The target was acyl carrier protein from Rhodoblastus.

Target sequence: MTSAPNDQQSMVNDILDVIATEGMISREKLQDDATIESLGLKSIDIVMILTAIEEKFDVYIPMDGSFQEAKDLKGLVEAISAHILKEKTEK

Starting nanobody, numbered sequentially: QVQLQESGGGLVQAGGSLRLSCAASGFTVNSGLMGWYRQAPGKEREFVAWITGSGGTFYADSVKGRFTISRDNAKNTVYLQMNSLKPEDTAVYYCARIVRESGELLFYWGQGTQVTVSS

Modelled complex:
Amino acid sequence: MTSAPNDQQSMVNDILDVIATEGMISREKLQDDATIESLGLKSIDIVMILTAIEEKFDVYIPMDGSFQEAKDLKGLVEAISAHILKEKTEK
Amino acid sequence: QVQLQESGGGLVQAGGSLRLSCAASGFTVNSGLMGWYRQAPGKEREFVAWITGSGGTFYADSVKGRFTISRDNAKNTVYLQMNSLKPEDTAVYYCARIVRESGELLFYWGQGTQVTVSS
């Protein structure tokens, strides 16, 4: 039985796994209300996360965009998700 | 196995330009994060610029607009173009490869190249 409504949730979970791995953060700390500051993420951590996302999803992520200005985890995940979807739906 | 060799440093007058090169072996420069750091006498080594595997670039505020990091994949070389140099840019400049291995973030450094900017 395939769950098509969970495709976005599966992508979000994959993104969170990358953030946890590259940021060296336990998954339980990755709550919707977490901030980049509260997670202890530095600029280098964000760059490493985005690089790992590019490799995992086979997409290009512009490094001078909104990803560097995200203030919280939810904003970062939403920006990454939207970008991946855009890349995958363009020819 | 990973080796980084910087070149291009020297003595230059304020307002001048230099181009640093970092020749890499043992890995490809587009596999992971590459960058430049610098260390002035009596100071901690500090970030200057990064370039990602996809070509994204990041700069320290102090060099933004004056320095440009770039990469030539065919020559397996990373560059730092330094324009409008100031005496406070005087430092040893290090090329770095930054990767995650076995759950740890590892830095591989070159030997450094001296940049001296005279007033």

All structures and binding effects described here were computed, and none was measured.

The first variant put tryptophan in place of Gly103, a residue in the binder's CDR3 loop that only grazed the target's Met24. The predicted effect was negative. No reliable pose emerged, but the bulky indole may have lacked room, or the loop may have needed glycine's flexibility. The starting design remained the current lead.

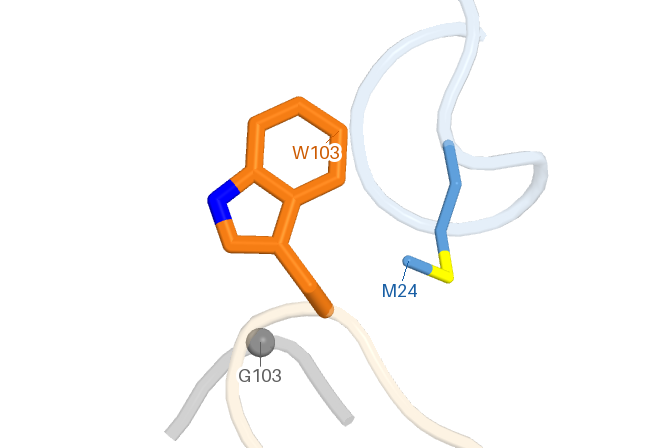
Tryptophan (orange) in place of Gly103 (gray), overlaid on the earlier pose, with target Met24 in blue. Only one of the repeated predictions is pictured each time, with dashes for its possible hydrogen bonds; a bond that most other predictions lack is treated as absent in the text.

Three mutations came together: glutamate in place of Ser54, tyrosine in place of Phe58 and tyrosine in place of Arg100. In CDR2, Ser54 had hydrogen-bonded to target Glu54 and rested against Tyr60, while Phe58 had met target Val47, Met63 and Gln68. In CDR3, Arg100 had lain against target Glu22 and hydrogen-bonded to its backbone. The calculation disfavored the combination. Its pose was uncertain, and no single mutation could be blamed.

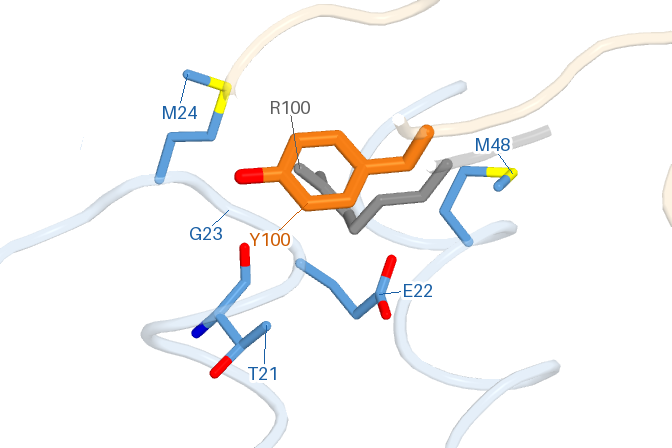
Tyrosine in place of Arg100, overlaid on the earlier pose near target Glu22 and Met24.

Glutamate in place of Arg100 reversed the charge facing target Glu22. Computed binding went down. The model found no dependable pose, but a carboxylate cannot donate arginine's hydrogen bond and would probably repel Glu22.

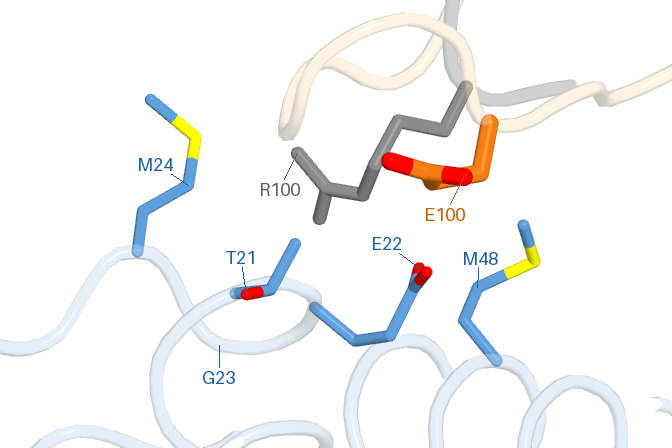
Glutamate in place of Arg100, superimposed on the earlier pose beside target Glu22.

Phenylalanine in place of Ser54 exchanged the small hydroxyl-bearing side chain near target Glu54 and Tyr60 for an aromatic one. Computed binding stayed about level, and the current lead was kept. The ring lay against target Glu54, Glu55, Asp58, Val59 and Tyr60, so broader contact may have offset the lost hydrogen bond.

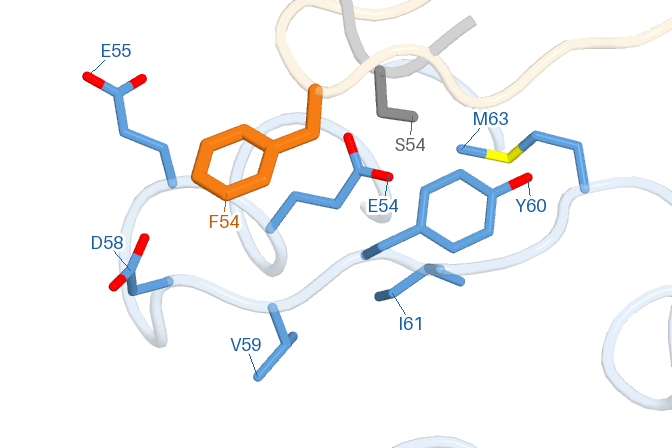
Phenylalanine in place of Ser54, with target Glu54, Glu55, Asp58, Val59 and Tyr60.

With histidine in place of Arg100, the partner of target Glu22, the nanobody was less likely to bind, by the model. Its contacts could not be assigned. Histidine can donate a hydrogen bond, but it is shorter and mostly neutral, and probably supplied neither arginine's reach nor its charge.

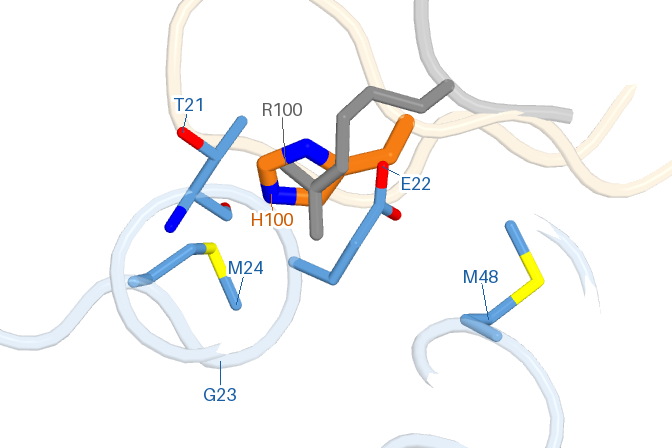
Histidine in place of Arg100, near target Glu22 and Met24.

Tyrosine in place of Arg100 was then tried alone, again altering the contact with target Glu22. The predicted effect was strongly negative, a larger drop than in the earlier triple variant. With no trustworthy pose, that difference went unexplained, though a rigid, neutral ring seemed a poor substitute for a flexible cation.

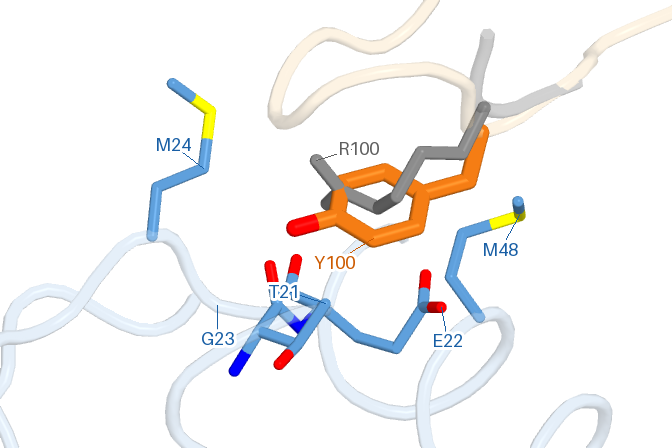
Tyrosine in place of Arg100, laid onto the earlier pose with target Thr21, Glu22 and Met24.

Another variant combined isoleucine in place of Ser54, valine in place of Ile98 and isoleucine in place of Leu105. The serine had bonded to target Glu54, both CDR3 residues had touched target Ile44, and Leu105 had also reached Met48. The set was computed to be unfavorable. Its placement was unresolved, and either the missing hydroxyl or a looser hydrophobic fit could have contributed.

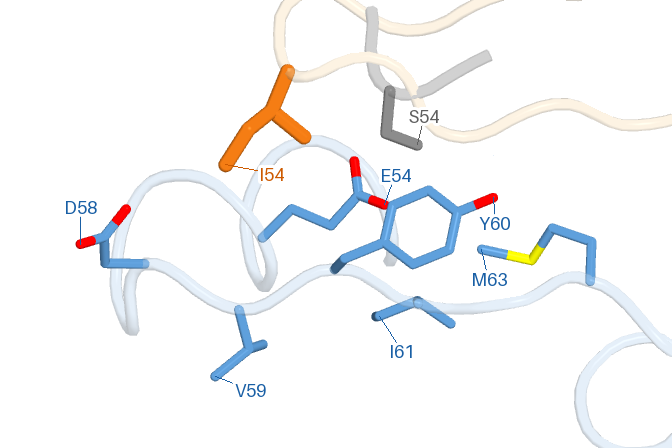
Isoleucine in place of Ser54, with target Glu54, Asp58 and Tyr60.

Tryptophan in place of Phe58 was paired with tyrosine in place of Arg100, changing the ring on target Val47, Met63 and Gln68 along with the bond to Glu22. Computed binding fell sharply, and no clear pose was found. The tyrosine alone had caused a large loss, so little could be inferred about the tryptophan.

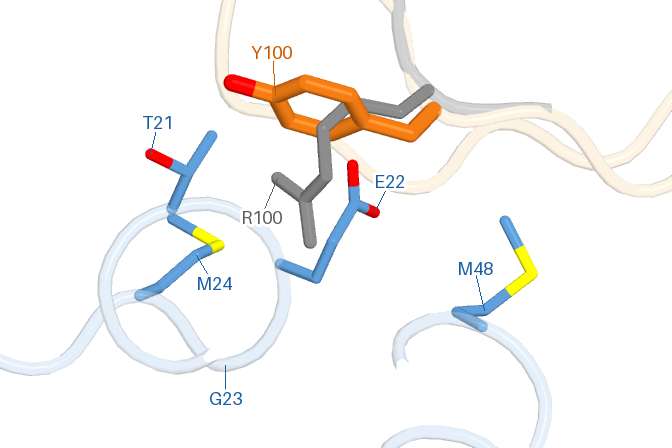
Tyrosine in place of Arg100 in the double variant, overlaid on the earlier pose near target Glu22.

Glutamate in place of Phe58 put a charge where the ring had met target Val47, Met63 and Gln68. This was disfavored by the calculation. The geometry remained uncertain, but stripping water from a carboxylate beside valine and methionine would probably be costly.

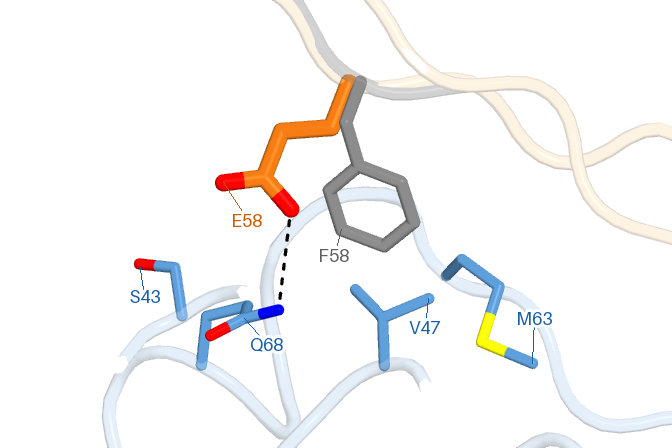
Glutamate in place of Phe58, with target Ser43, Val47, Met63 and Gln68.

Arginine in place of Ser54 came with tyrosine in place of Phe107. The serine had touched target Glu54 and Tyr60, whereas Phe107 had no lasting contact. The predicted effect was positive, and this variant became the current lead. Arg54 hydrogen-bonded to the backbone of target Glu54 and Val59 and formed salt bridges with Glu55 and Asp58, while Tyr107 only brushed target Ile44. A long cation reaching into an acidic patch was the likeliest explanation, although neither mutation was tested alone.

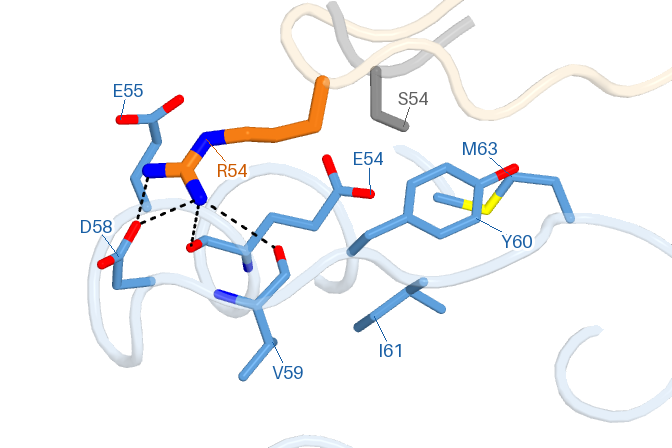
Arginine in place of Ser54, with target Glu54, Glu55, Asp58 and Val59.

In the new lead, Arg100 made a salt bridge with target Glu22 as well as the backbone hydrogen bond. Isoleucine in place of Arg100 left the nanobody much less likely to bind, by the model. No reliable pose was obtained, but a branched hydrocarbon can make neither interaction, which probably accounted for the loss.

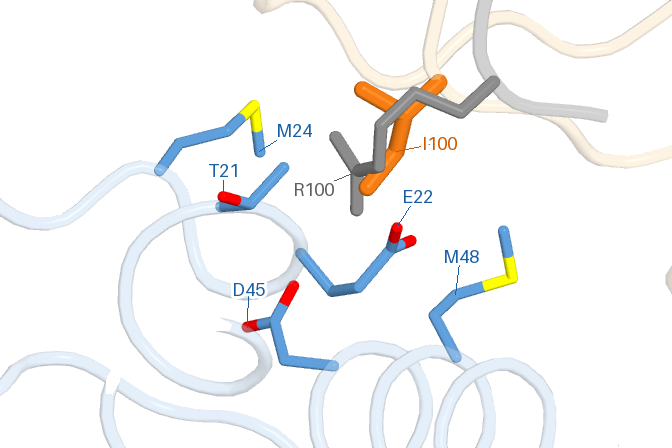
Isoleucine in place of Arg100, near target Glu22, Met24 and Asp45.

Serine in place of Asn30, which had no stable contact, accompanied leucine in place of Arg54, which had bridged target Glu55 and Asp58. Computed binding went down. Ser30 likewise found no partner, and Leu54 rested on target Glu54 and Tyr60 without hydrogen bonds or salt bridges. Losing those polar links was the probable cause.

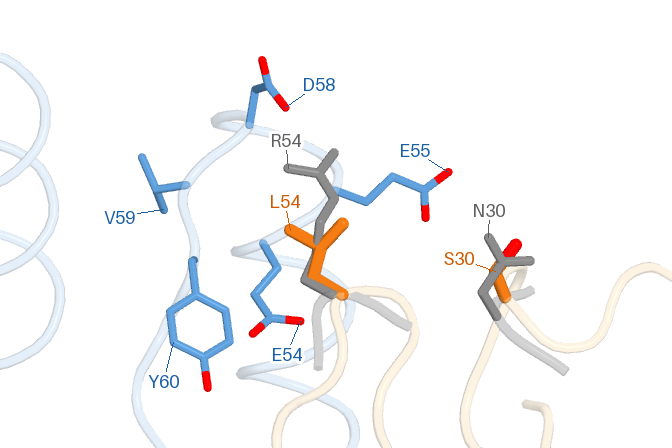
Leucine in place of Arg54 and serine in place of Asn30, with target Glu54, Glu55, Asp58 and Tyr60.

Next came tyrosine in place of Phe58 and aspartate in place of Tyr107. In the current lead, Phe58 had leaned on target Met63 and Gln68, and Tyr107 had skimmed Ile44. The predicted effect was roughly neutral, and neither mutation was retained. Tyr58 kept the same partners, while Asp107 had no persistent contact, suggesting some tolerance at both positions.

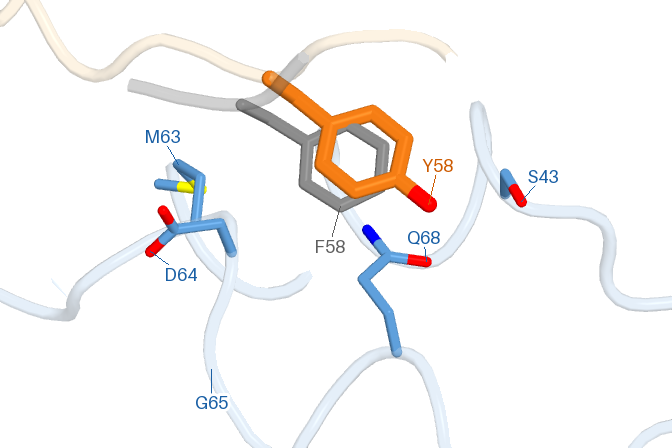
Tyrosine in place of Phe58, with target Met63 and Gln68.

Glutamine in place of Gly53 added a side chain at a CDR2 position that had made no regular contact. The calculation favored it, and the variant became the current lead. Gln53 settled against target Thr51, as did the binder's neighboring Thr52. The gain plausibly came from extending the interface along this helix with an uncharged, polar side chain suited to threonine.

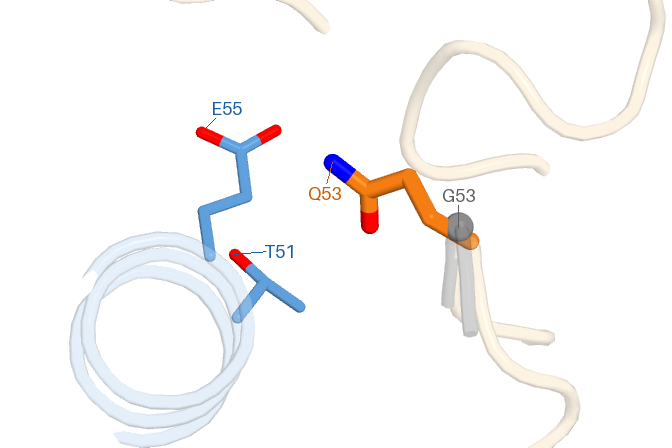
Glutamine in place of Gly53, with target Thr51 and Glu55.

A further variant carried glutamate in place of Gly56, histidine in place of Phe58 and phenylalanine in place of Leu105. Gly56 had lightly touched target Tyr60 and Met63, Phe58 now lay on Ser43, Val47 and Gln68, and Leu105 on Ile44 and Met48. The combination was computed to be highly unfavorable and could not be placed with confidence. Crowding or added polarity at nonpolar contacts was possible, but the three effects could not be separated.

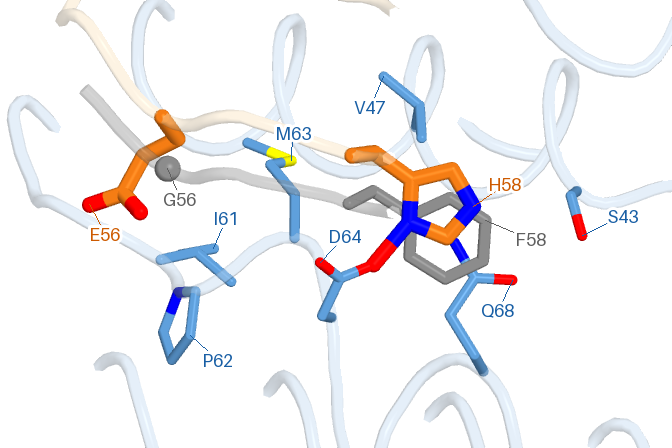
Histidine in place of Phe58 and glutamate in place of Gly56, with target Ser43, Val47, Met63 and Gln68.

Methionine in place of Phe58 was combined with proline in place of Glu104 and tyrosine in place of Leu106. Of the old residues, only Phe58 had consistently touched the target, at Ser43, Val47 and Gln68. Computed binding went up, and all three mutations were kept. Met58 contacted target Gln68, Pro104 grazed Met24, and Tyr106 had no steady partner. The binder's Arg100 also gained contact with target Met24. Proline may have steadied CDR3, and removing a negative charge may have suited the acidic target, but the contacts did not single out a cause.

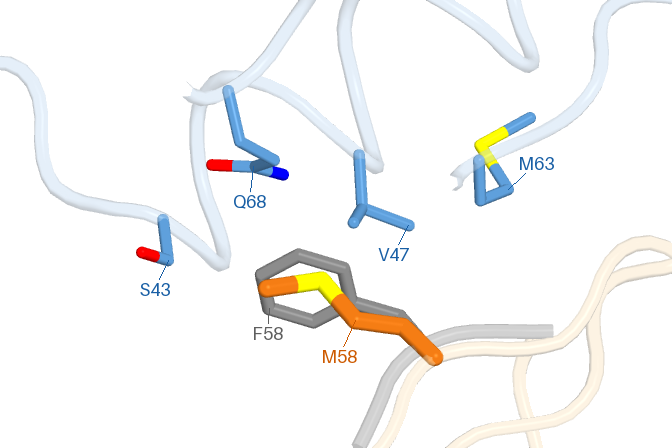
Methionine in place of Phe58, with target Ser43, Val47, Met63 and Gln68.

This variant was the best overall, with a confidently predicted interface, and was far more likely to bind than the start, by the model. It carried Gln53, Arg54, Met58, Pro104, Tyr106 and Tyr107.

Final sequence: QVQLQESGGGLVQAGGSLRLSCAASGFTVNSGLMGWYRQAPGKEREFVAWITQRGGTMYADSVKGRFTISRDNAKNTVYLQMNSLKPEDTAVYYCARIVRESGPLYYYWGQGTQVTVSS

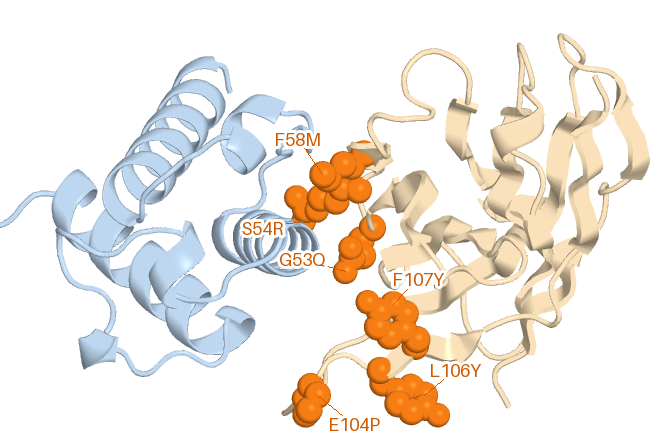
The final complex, with the target in pale blue, the binder in pale orange and side chains differing from the start as orange spheres.

The predictions favored a hydrophobic center flanked by two arginines. The binder's Leu33, Trp50, Ile98 and Leu105 together covered target Ile44, Val47 and Met48, although none was varied alone. Arg100 formed salt bridges with target Glu22 and Asp45 in the final model, and every variant replacing it was disfavored. Arg54 engaged target Glu55, Asp58 and the nearby backbone, a patch that also appeared to prefer a long, positive side chain. Thr52 and Gln53 added uncharged contacts with target Thr51, and binder position 58 accommodated phenylalanine or, alongside other mutations, tyrosine or methionine. The calculations argued against giving up either arginine, placing an acid at binder position 58, or putting a residue as bulky as tryptophan in place of Gly103.